An arginine sits where a helix gives way to a loop on the bacterial UPF0303 protein AMED_8966, with an aspartate just before it and a glycine, leucine and proline just after. This protein is our target, and the binder is a nanobody. Every structure and verdict here comes from computation, and no affinity has been measured.

Target sequence: MTEADRLAQLAEQEERLQFTKFDNETALALGQQLLTAARDRGLPVTISIRRNGQRLFHAALPGTSADNDAWIDRKSRVVDRYGHSSFFIGTQFRAKGGSFEEHSRLDLDLYAAHGGVFPVLVRGVGPVGTVGVSGLPQADDHAFVVEQLELFLNS

Starting binder: EVQLVESGGGLVQAGGSLRLSCAASGFTISIVNTTWYRQAPGKEREWVAAIKSDGNTNYADSVKGRFTISRDNSKNTVYLQMNSLKPEDTAVYYCNVLVKLESGAYEQYWGQGTQVTVSS

In silico complex, binder last:
């Protein structure tokens, strides 16, 4: 799969995985679903959901540390800045023949374009927050979030 | 040199049983979480069951009561006992582990998969 093919797939995810509304109860329900699935599978992840700068859900499972919080923050800053998933942005830079690290001109201590954080998208509004995990290889972090959004939004 | 080798797949009639094995080498299976996934043709990979290092087990709703995951530490092997098989269980079954590297990061390792085919 080329970077361009992956970018198209990631764009399609963002068009499809959108909420009709995203209040505090929605964030709590989504966070609890993520936590239950991660615990059931024994995944060493930290889970975080934010809306407009407010942390609405945060849970850290065994095998994680404060470093995972820092990774979530760095990935979330990419999502907040660009309005796309952190995996999308990393893929987009690679599709142009470069990398986020070489070409973004951003402070890498603050920004990481690695998979694991997805924009909370509300139809008719756009991005209002982030939902993400940290603890697995980046493609797996991303895939877990997308899988759970699929289940949540189709339930 | 982490390796996982699945075995025990095959063709079985509905209502039958199979026992899958996931033999591990290059690490100690009892100190990691081990997960079974399955993938049917044209479908996304589906989580099936997990056994954690502490011995706790969890199952997807579609297999609860029919499948049992277990571990034999002396053989460095995880098993999936599949009873009351249905045609819907037809898939390639993969085992997976997360191993913590010296860097502190986790790396996933997958077996090659074993085919399970359930005829009606």
């Amino acid at each position: 799969m080329t970077e361009a093919d992956r970018l198209a797939q990631l764009a399609e995810q963002e068009e499809r995985l959108q909420f009709t509304k995203f209040d505090n109860e929605t964030a709590l329900a989504l966070g609890q679903q993520l936590l239950t699935a991660a615990r059931d599978r024994g995944l060493p992840v930290t889970i975080s959901i934010r809306r407009n700068g407010q942390r609405l859900f945060h849970a850290a499972l065994p095998g994680t540390s404060a470093d995972n919080d820092a990774w979530i923050d760095r990935k979330s800053r990419v999502v907040d800045r660009y309005g796309h998933s952190s995996f999308f942005i990393g893929t987009q830079f690679r599709a142009k023949g470069g990398s986020f690290e070489e070409h973004s001109r951003l402070d890498l201590d603050l920004y990481a374009a690695h998979g694991g954080v997805f924009p909370v998208l509300v139809r008719g509004v756009g991005p209002v927050g982030t939902v993400g995990v940290s603890g697995l290889p980046q493609a797996d972090d991303h895939a877990f979030v997308v899988e759970q959004l699929e289940l949540f939004l189709n339930s | 040199e982490v390796q996982l080798v699945e075995s025990g797949g095959g063709l079985v009639q509905a209502g039958g049983s199979l026992r899958l094995s996931c033999a591990a080498s290059g690490f100690t299976i009892s100190i990691v979480n081990t997960t079974w996934y399955r993938q049917a043709p044209g479908k996304e990979r589906e989580w099936v069951a997990a056994i954690k290092s502490d011995g706790n087990t969890n199952y997807a709703d579609s297999v609860k009561g029919r499948f049992t995951i277990s571990r034999d530490n002396s053989k460095n092997t995880v098993y999936l006992q599949m009873n009351s098989l249905k045609p819907e269980d037809t898939a390639v079954y993969y085992c997976n582990v997360l191993v913590k590297l010296e860097s502190g990061a986790y790396e996933q390792y997958w077996g090659q998969g074993t085919q399970v085919t359930v005829s009606s």

Numbering runs sequentially along each chain, without an antibody scheme. At the start, binder Trp47 and Ala50 rest against that arginine, target Arg41, while CDR3 reaches target Pro44, Leu136 and Asp140. All edits are in the binder, and each mutant is compared with the parent, the best design so far.

What does p.Lys52Trp do in CDR2?

Result: The mutant is a far poorer predicted binder. Lys52 hydrogen-bonds to the backbone of target Arg39 and lies against Gly42; with tryptophan, no reliable binding arrangement emerges. A rigid ring probably cannot stand in for a flexible chain tipped with an amine.

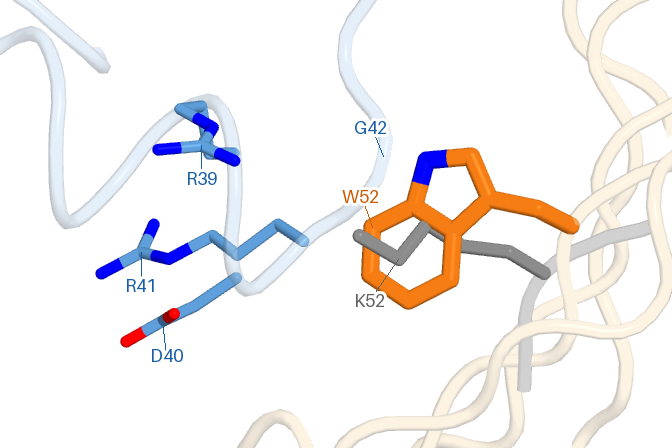
The p.Lys52Trp edit, with the old side chain gray, the new one orange and target Arg39 to Gly42 blue. The close-ups each come from a single predicted structure, whose polar contacts are dashed; the description keeps to bonds found in a majority of the models.

What if p.Lys100Asp reverses a charge in CDR3?

Result: This is expected to reduce affinity. Lys100 only grazes target Gly63, yet the mutant cannot be placed with confidence. So faint a contact does not explain the loss.

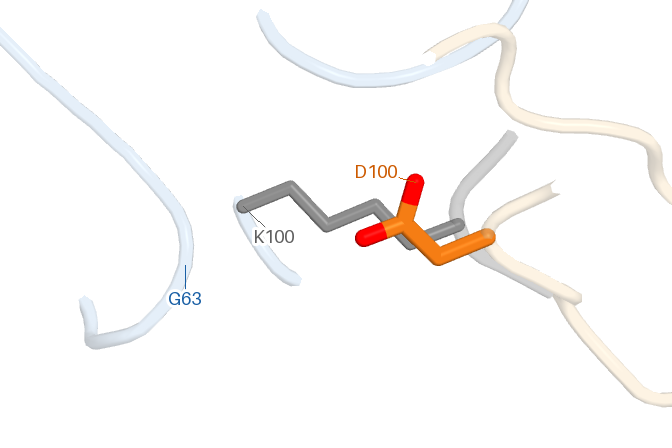
The p.Lys100Asp edit, laid onto the parent's pose near target Gly63.

How does p.Lys52Arg, which keeps the positive charge, compare?

Result: It makes a poorer predicted binder. Arginine retains the hydrogen bond to the target's Arg39 backbone but loses the packing against Gly42, suggesting that lysine's shape matters along with its charge.

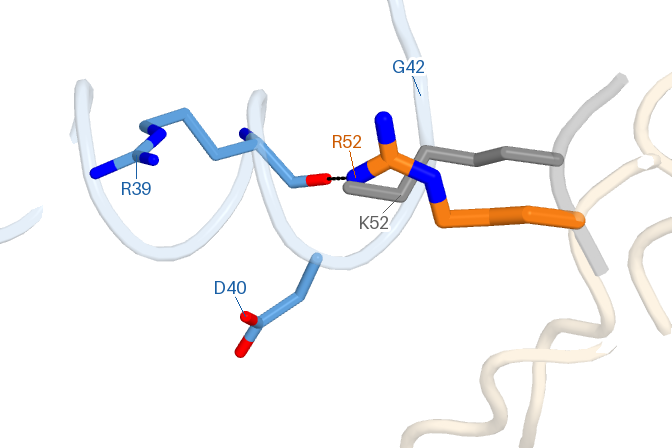
The p.Lys52Arg edit beside target Arg39, Asp40 and Gly42.

What happens with p.Thr35Asp/p.Asn58Tyr, spanning CDR1 and CDR2?

Result: The pair is expected to reduce affinity sharply. In the parent, Thr35 brushes target Arg41 and Asn58 rests on target Asp40; the mutant has no dependable pose. Aspartate might in principle pair with the arginine, but no such benefit shows, and either edit could be responsible.

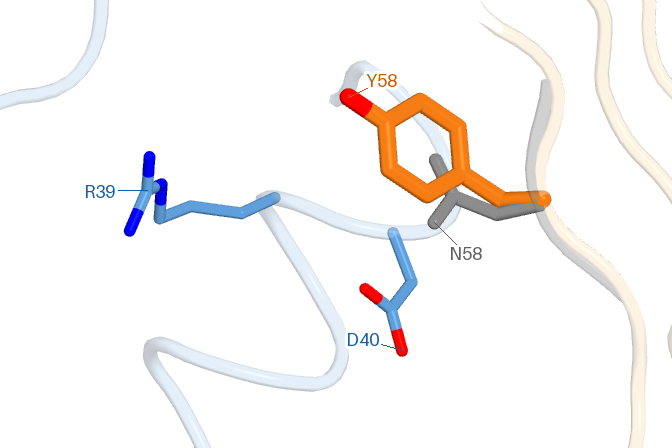
The p.Asn58Tyr edit, laid onto the parent's pose by target Arg39 and Asp40.

What about adding a ring in CDR1 and removing one from CDR3, with p.Thr35Phe/p.Tyr106Gly?

Result: We get a much poorer predicted binder, whose placement is uncertain. Glycine removes the ring that covers target Pro44 and may loosen the loop, while phenylalanine adds bulk near target Arg41. Their effects cannot be separated.

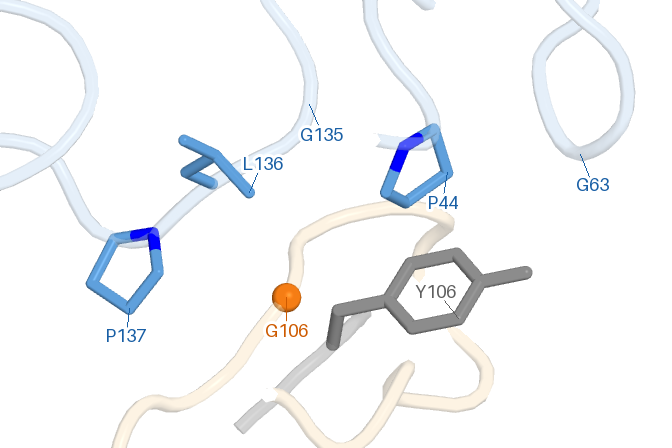
The p.Tyr106Gly edit with target Pro44, Gly63 and Gly135 to Pro137.

How does p.Asn58Leu fare?

Result: It is expected to reduce affinity greatly. Asn58 sits against target Asp40, whereas the leucine mutant finds no convincing fit. Since the side chains are similar in size, the likely cause is losing a polar amide beside a carboxylate.

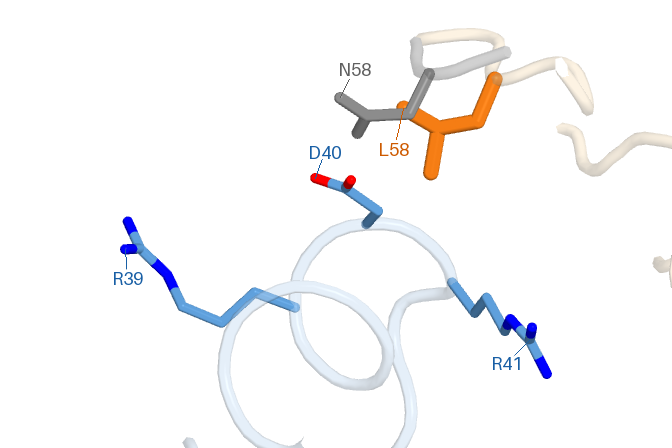
The p.Asn58Leu edit beside target Arg39, Asp40 and Arg41.

What does one extra methylene in CDR1, p.Asn33Gln, do?

Result: This mutant is a far poorer predicted binder. Asn33 nestles against target Gly42 and hydrogen-bonds to its backbone; with glutamine, the complex becomes uncertain. The amide is retained, so length is probably the trouble.

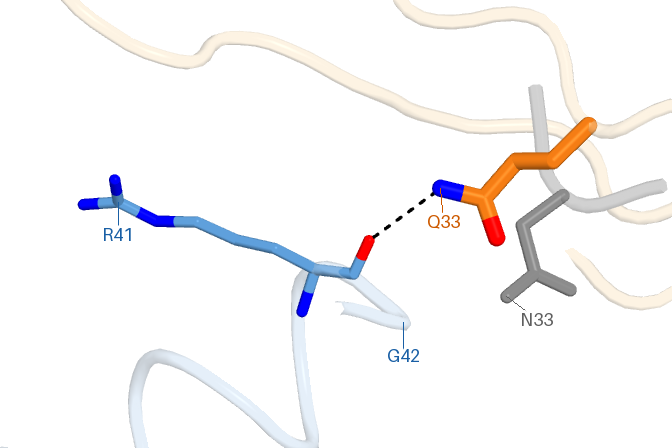
The p.Asn33Gln edit beside target Arg41 and Gly42.

What follows when p.Asn58Met/p.Tyr106Phe makes two positions less polar?

Result: A large reduction in affinity is expected. The parent's residues meet target Asp40 and Pro44 respectively, but the mutant cannot be reliably positioned. Losing Asn58 is a plausible cause, given the leucine mutant, though this pair does not isolate it.

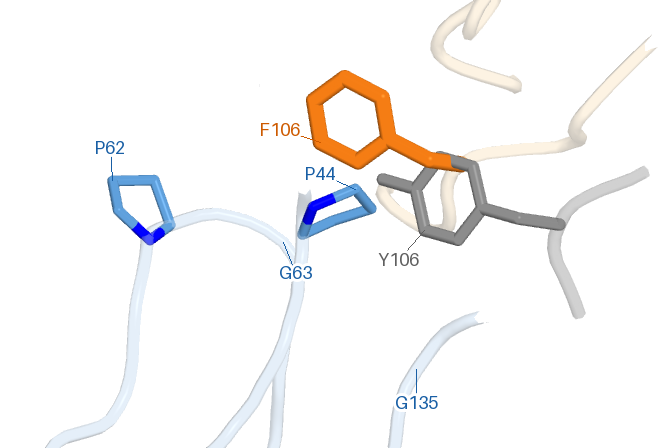
The p.Tyr106Phe edit with target Pro44, Pro62, Gly63 and Gly135.

And what of p.Thr35Leu in CDR1?

Result: The mutant is a better predicted binder and becomes the parent. Where threonine scarcely reaches target Arg41, leucine packs against it, probably exploiting the nonpolar surface that arginine carries alongside its charge. Binder Glu44 also comes near target Glu150, a meeting of like charges that is apparently tolerated.

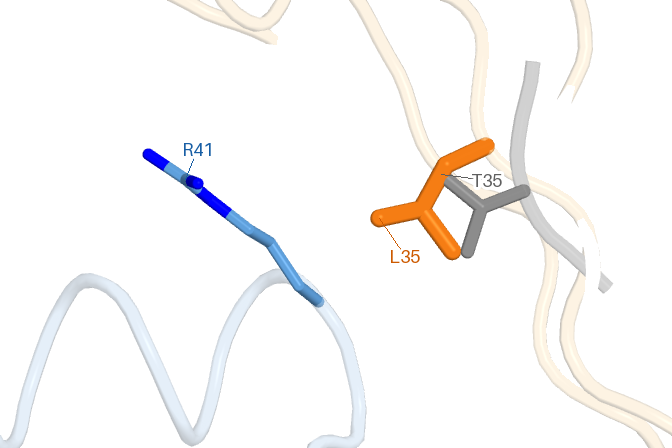
The p.Thr35Leu edit beside target Arg41.

Starting from this parent, what does p.Leu35Phe/p.Glu107Gln bring?

Result: It is expected to reduce affinity steeply. Phe35 keeps the contact with target Arg41 and adds Leu43, while CDR3 position 107 still only skims target Pro137. Binder Glu44 even gains a salt bridge to target Arg16. These contacts do not explain the loss, a reminder that added contacts need not improve a design.

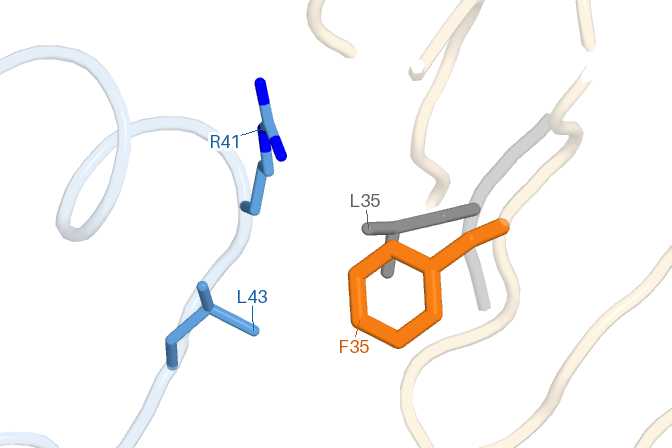
The p.Leu35Phe edit beside target Arg41 and Leu43.

What if the pairing is instead p.Leu35Phe/p.Tyr106Gln?

Result: Again we have a much poorer predicted binder. The edits replace the leucine on target Arg41 and the ring on target Pro44, and no trustworthy pose remains. Every mutant with Phe35 fares badly, although each carries a second edit.

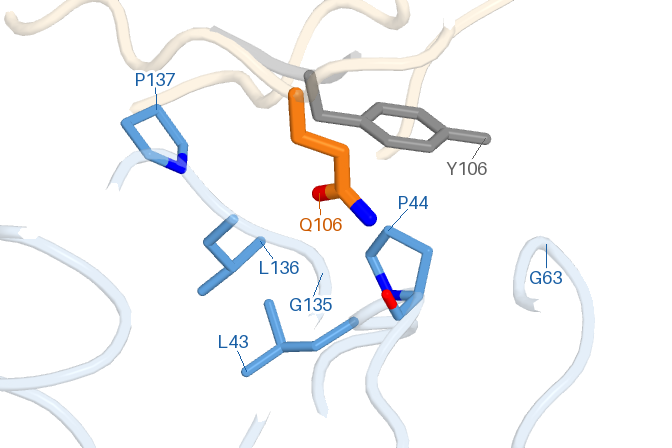
The p.Tyr106Gln edit, laid onto the parent's pose near target Pro44, Gly63 and Leu136.

How does CDR3 respond to p.Leu98Met/p.Tyr106Phe?

Result: These edits are expected to reduce affinity. Met98 touches target Leu43, Pro44 and Leu136 just as leucine does, and Phe106 keeps target Pro44 while adding Gly63. The contacts offer no explanation; leucine's branching or tyrosine's hydroxyl may matter.

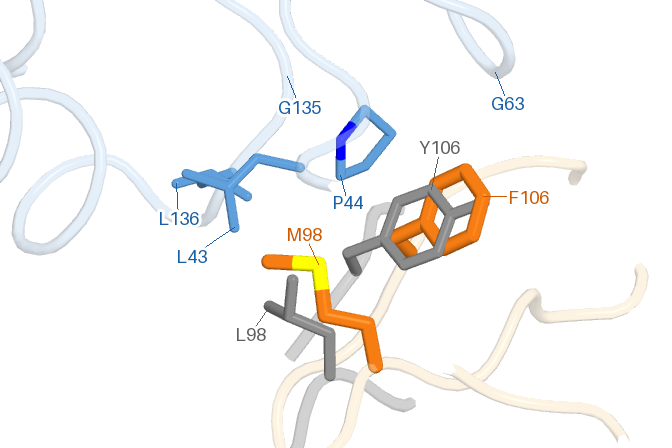
The p.Leu98Met/p.Tyr106Phe edits with target Leu43, Pro44, Gly63 and Leu136.

What comes of introducing two tyrosines, p.Asn33Tyr/p.Glu107Tyr?

Result: The predicted binder is far poorer, with no settled position on the target. Asn33 bonds to the backbone of target Gly42, whereas Glu107 hardly meets target Pro137, so bulk at position 33 is the likelier, though unproven, cause.

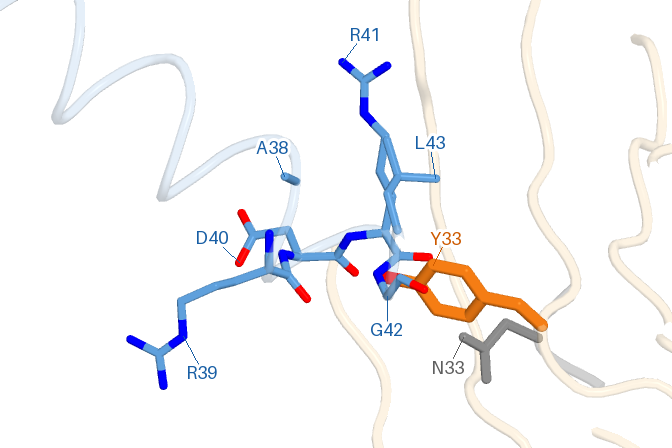
The p.Asn33Tyr edit, laid onto the parent's pose along target Ala38 to Leu43.

What do we get from p.Ile29Phe/p.Ser103Thr, in CDR1 and CDR3?

Result: The pair is expected to enhance affinity, and both edits pass into the parent. Neither position holds a steady contact with the target, before or after, but binder Asn33 gains a hydrogen bond to the backbone of target Arg41. Either edit, or both, may act indirectly by adjusting the loops.

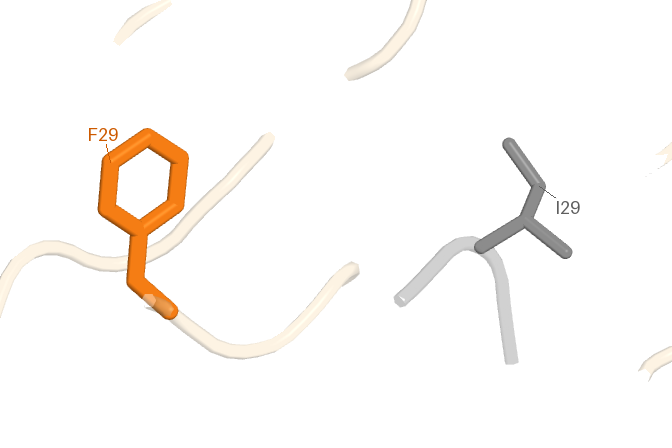
The p.Ile29Phe edit, with the old binder laid onto the new pose and no target residue close enough to draw.

How about p.Asn33Phe/p.Glu107Arg?

Result: This is a much poorer predicted binder, and its docking is unresolved. Phenylalanine's side chain cannot reproduce the hydrogen bonds from Asn33 to the backbone of target Arg41 and Gly42. The charge reversal at position 107, on the fringe of target Pro137, may also contribute.

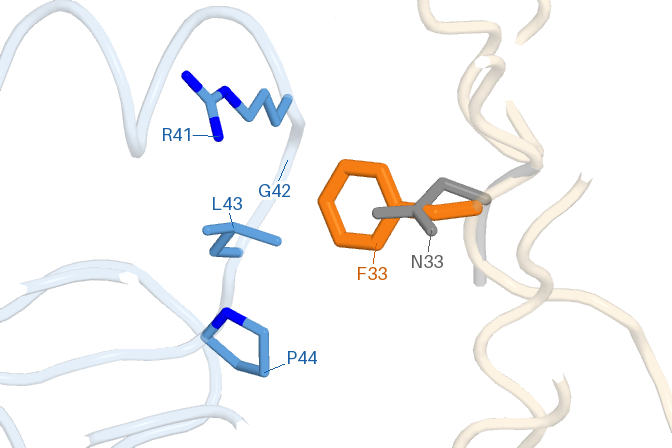
The p.Asn33Phe edit, laid onto the parent's pose along target Arg41 to Pro44.

What happens when p.Leu98Lys adds a charge to CDR3?

Result: Affinity is expected to fall sharply. Leu98 lies against target Pro44, and the lysine mutant yields no credible arrangement. Stripping water from a charged amine at this nonpolar patch is probably too costly.

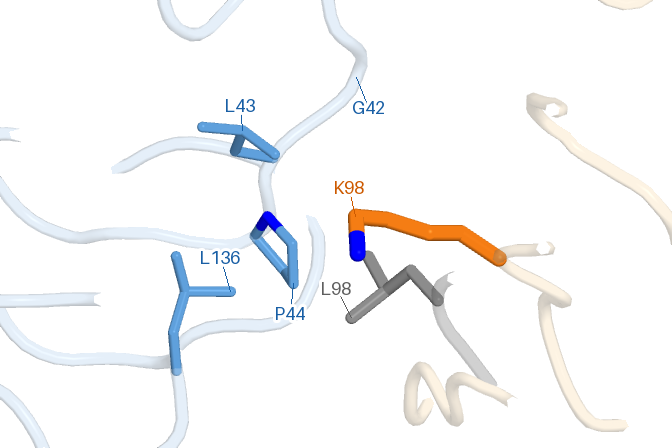
The p.Leu98Lys edit with target Gly42, Leu43, Pro44 and Leu136.

What about exchanging an amide for an acid in CDR3, p.Gln108Glu?

Result: The edit gives a poorer predicted binder. Gln108 rests against target Asp140, so glutamate puts like charges together. Binder Asn33 also loses its bond to target Arg41, binder Leu98 leaves target Pro44, and binder Glu44 no longer neighbours target Glu150. Repulsion may be shifting the whole nanobody.

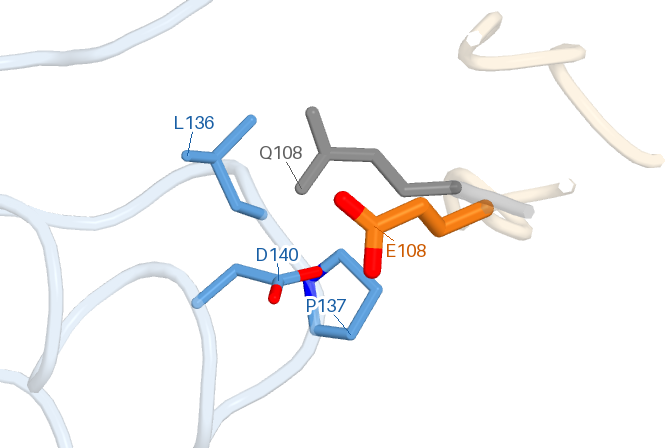
The p.Gln108Glu edit beside target Leu136, Pro137 and Asp140.

What do the adjacent CDR1 edits p.Val32Ile/p.Asn33Ser do?

Result: Together they are expected to enhance affinity, and both are kept. Position 32 only grazes target Gly42 either way. Ser33 keeps the backbone hydrogen bond to target Arg41 but gives up the one to Gly42. Meanwhile binder Asn58 gains a hydrogen bond to target Asp40, and binder Leu98 packs against target Leu43. The smaller serine may let the surfaces settle together, but neither edit is tested alone.

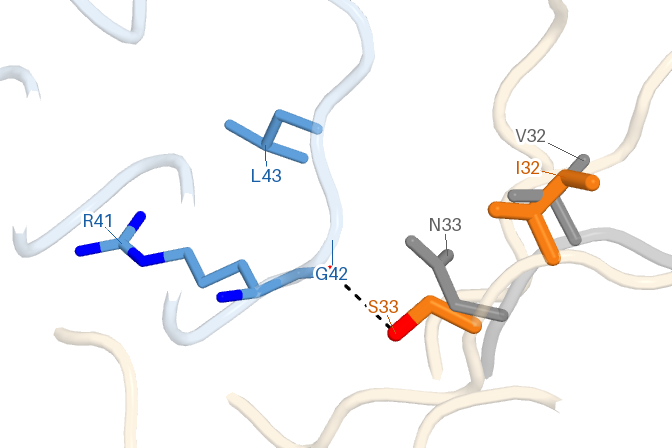
The p.Val32Ile/p.Asn33Ser edits beside target Arg41, Gly42 and Leu43.

The best design overall carries p.Ile29Phe/p.Val32Ile/p.Asn33Ser/p.Thr35Leu/p.Ser103Thr. It is a far better predicted binder than the starting nanobody, and its interface is modelled with confidence.

Final binder: EVQLVESGGGLVQAGGSLRLSCAASGFTFSIISTLWYRQAPGKEREWVAAIKSDGNTNYADSVKGRFTISRDNSKNTVYLQMNSLKPEDTAVYYCNVLVKLETGAYEQYWGQGTQVTVSS

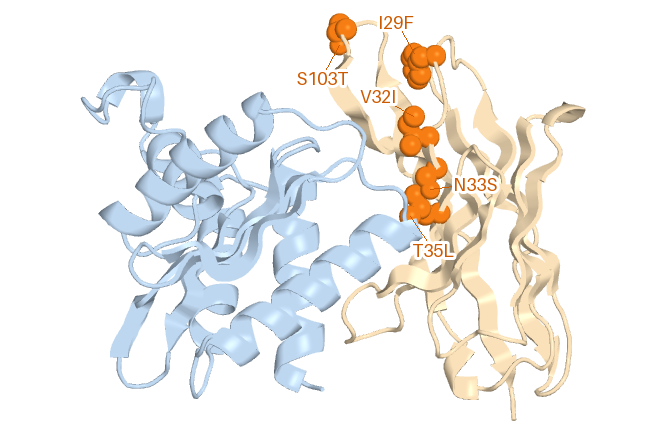
The whole final complex, with the target pale blue, the binder pale orange and side chains that differ from the start as orange spheres.

So what does this target want from a binder? The predictions favor surrounding target Arg41: binder Leu35, Trp47 and Lys52 pack against it, framework Tyr37 hydrogen-bonds to it, and Ser33 bonds to its backbone. They favor a medium-sized aliphatic side chain at binder position 35, a small polar one at 33, lysine at 52 to reach the backbone of target Arg39, and asparagine at 58 to meet target Asp40. Along the adjoining target loop they favor nonpolar cover, with binder Leu98 over Leu43 and Pro44, and the ring of binder Tyr106 over Pro44.

In the binder, the predictions argue against a longer side chain at 33, tryptophan or arginine at 52, a hydrophobic residue at 58, lysine at 98, and an acid at 100 or 108. Phenylalanine at 35 and replacements for Tyr106 also look unfavorable, though that evidence comes only from paired edits.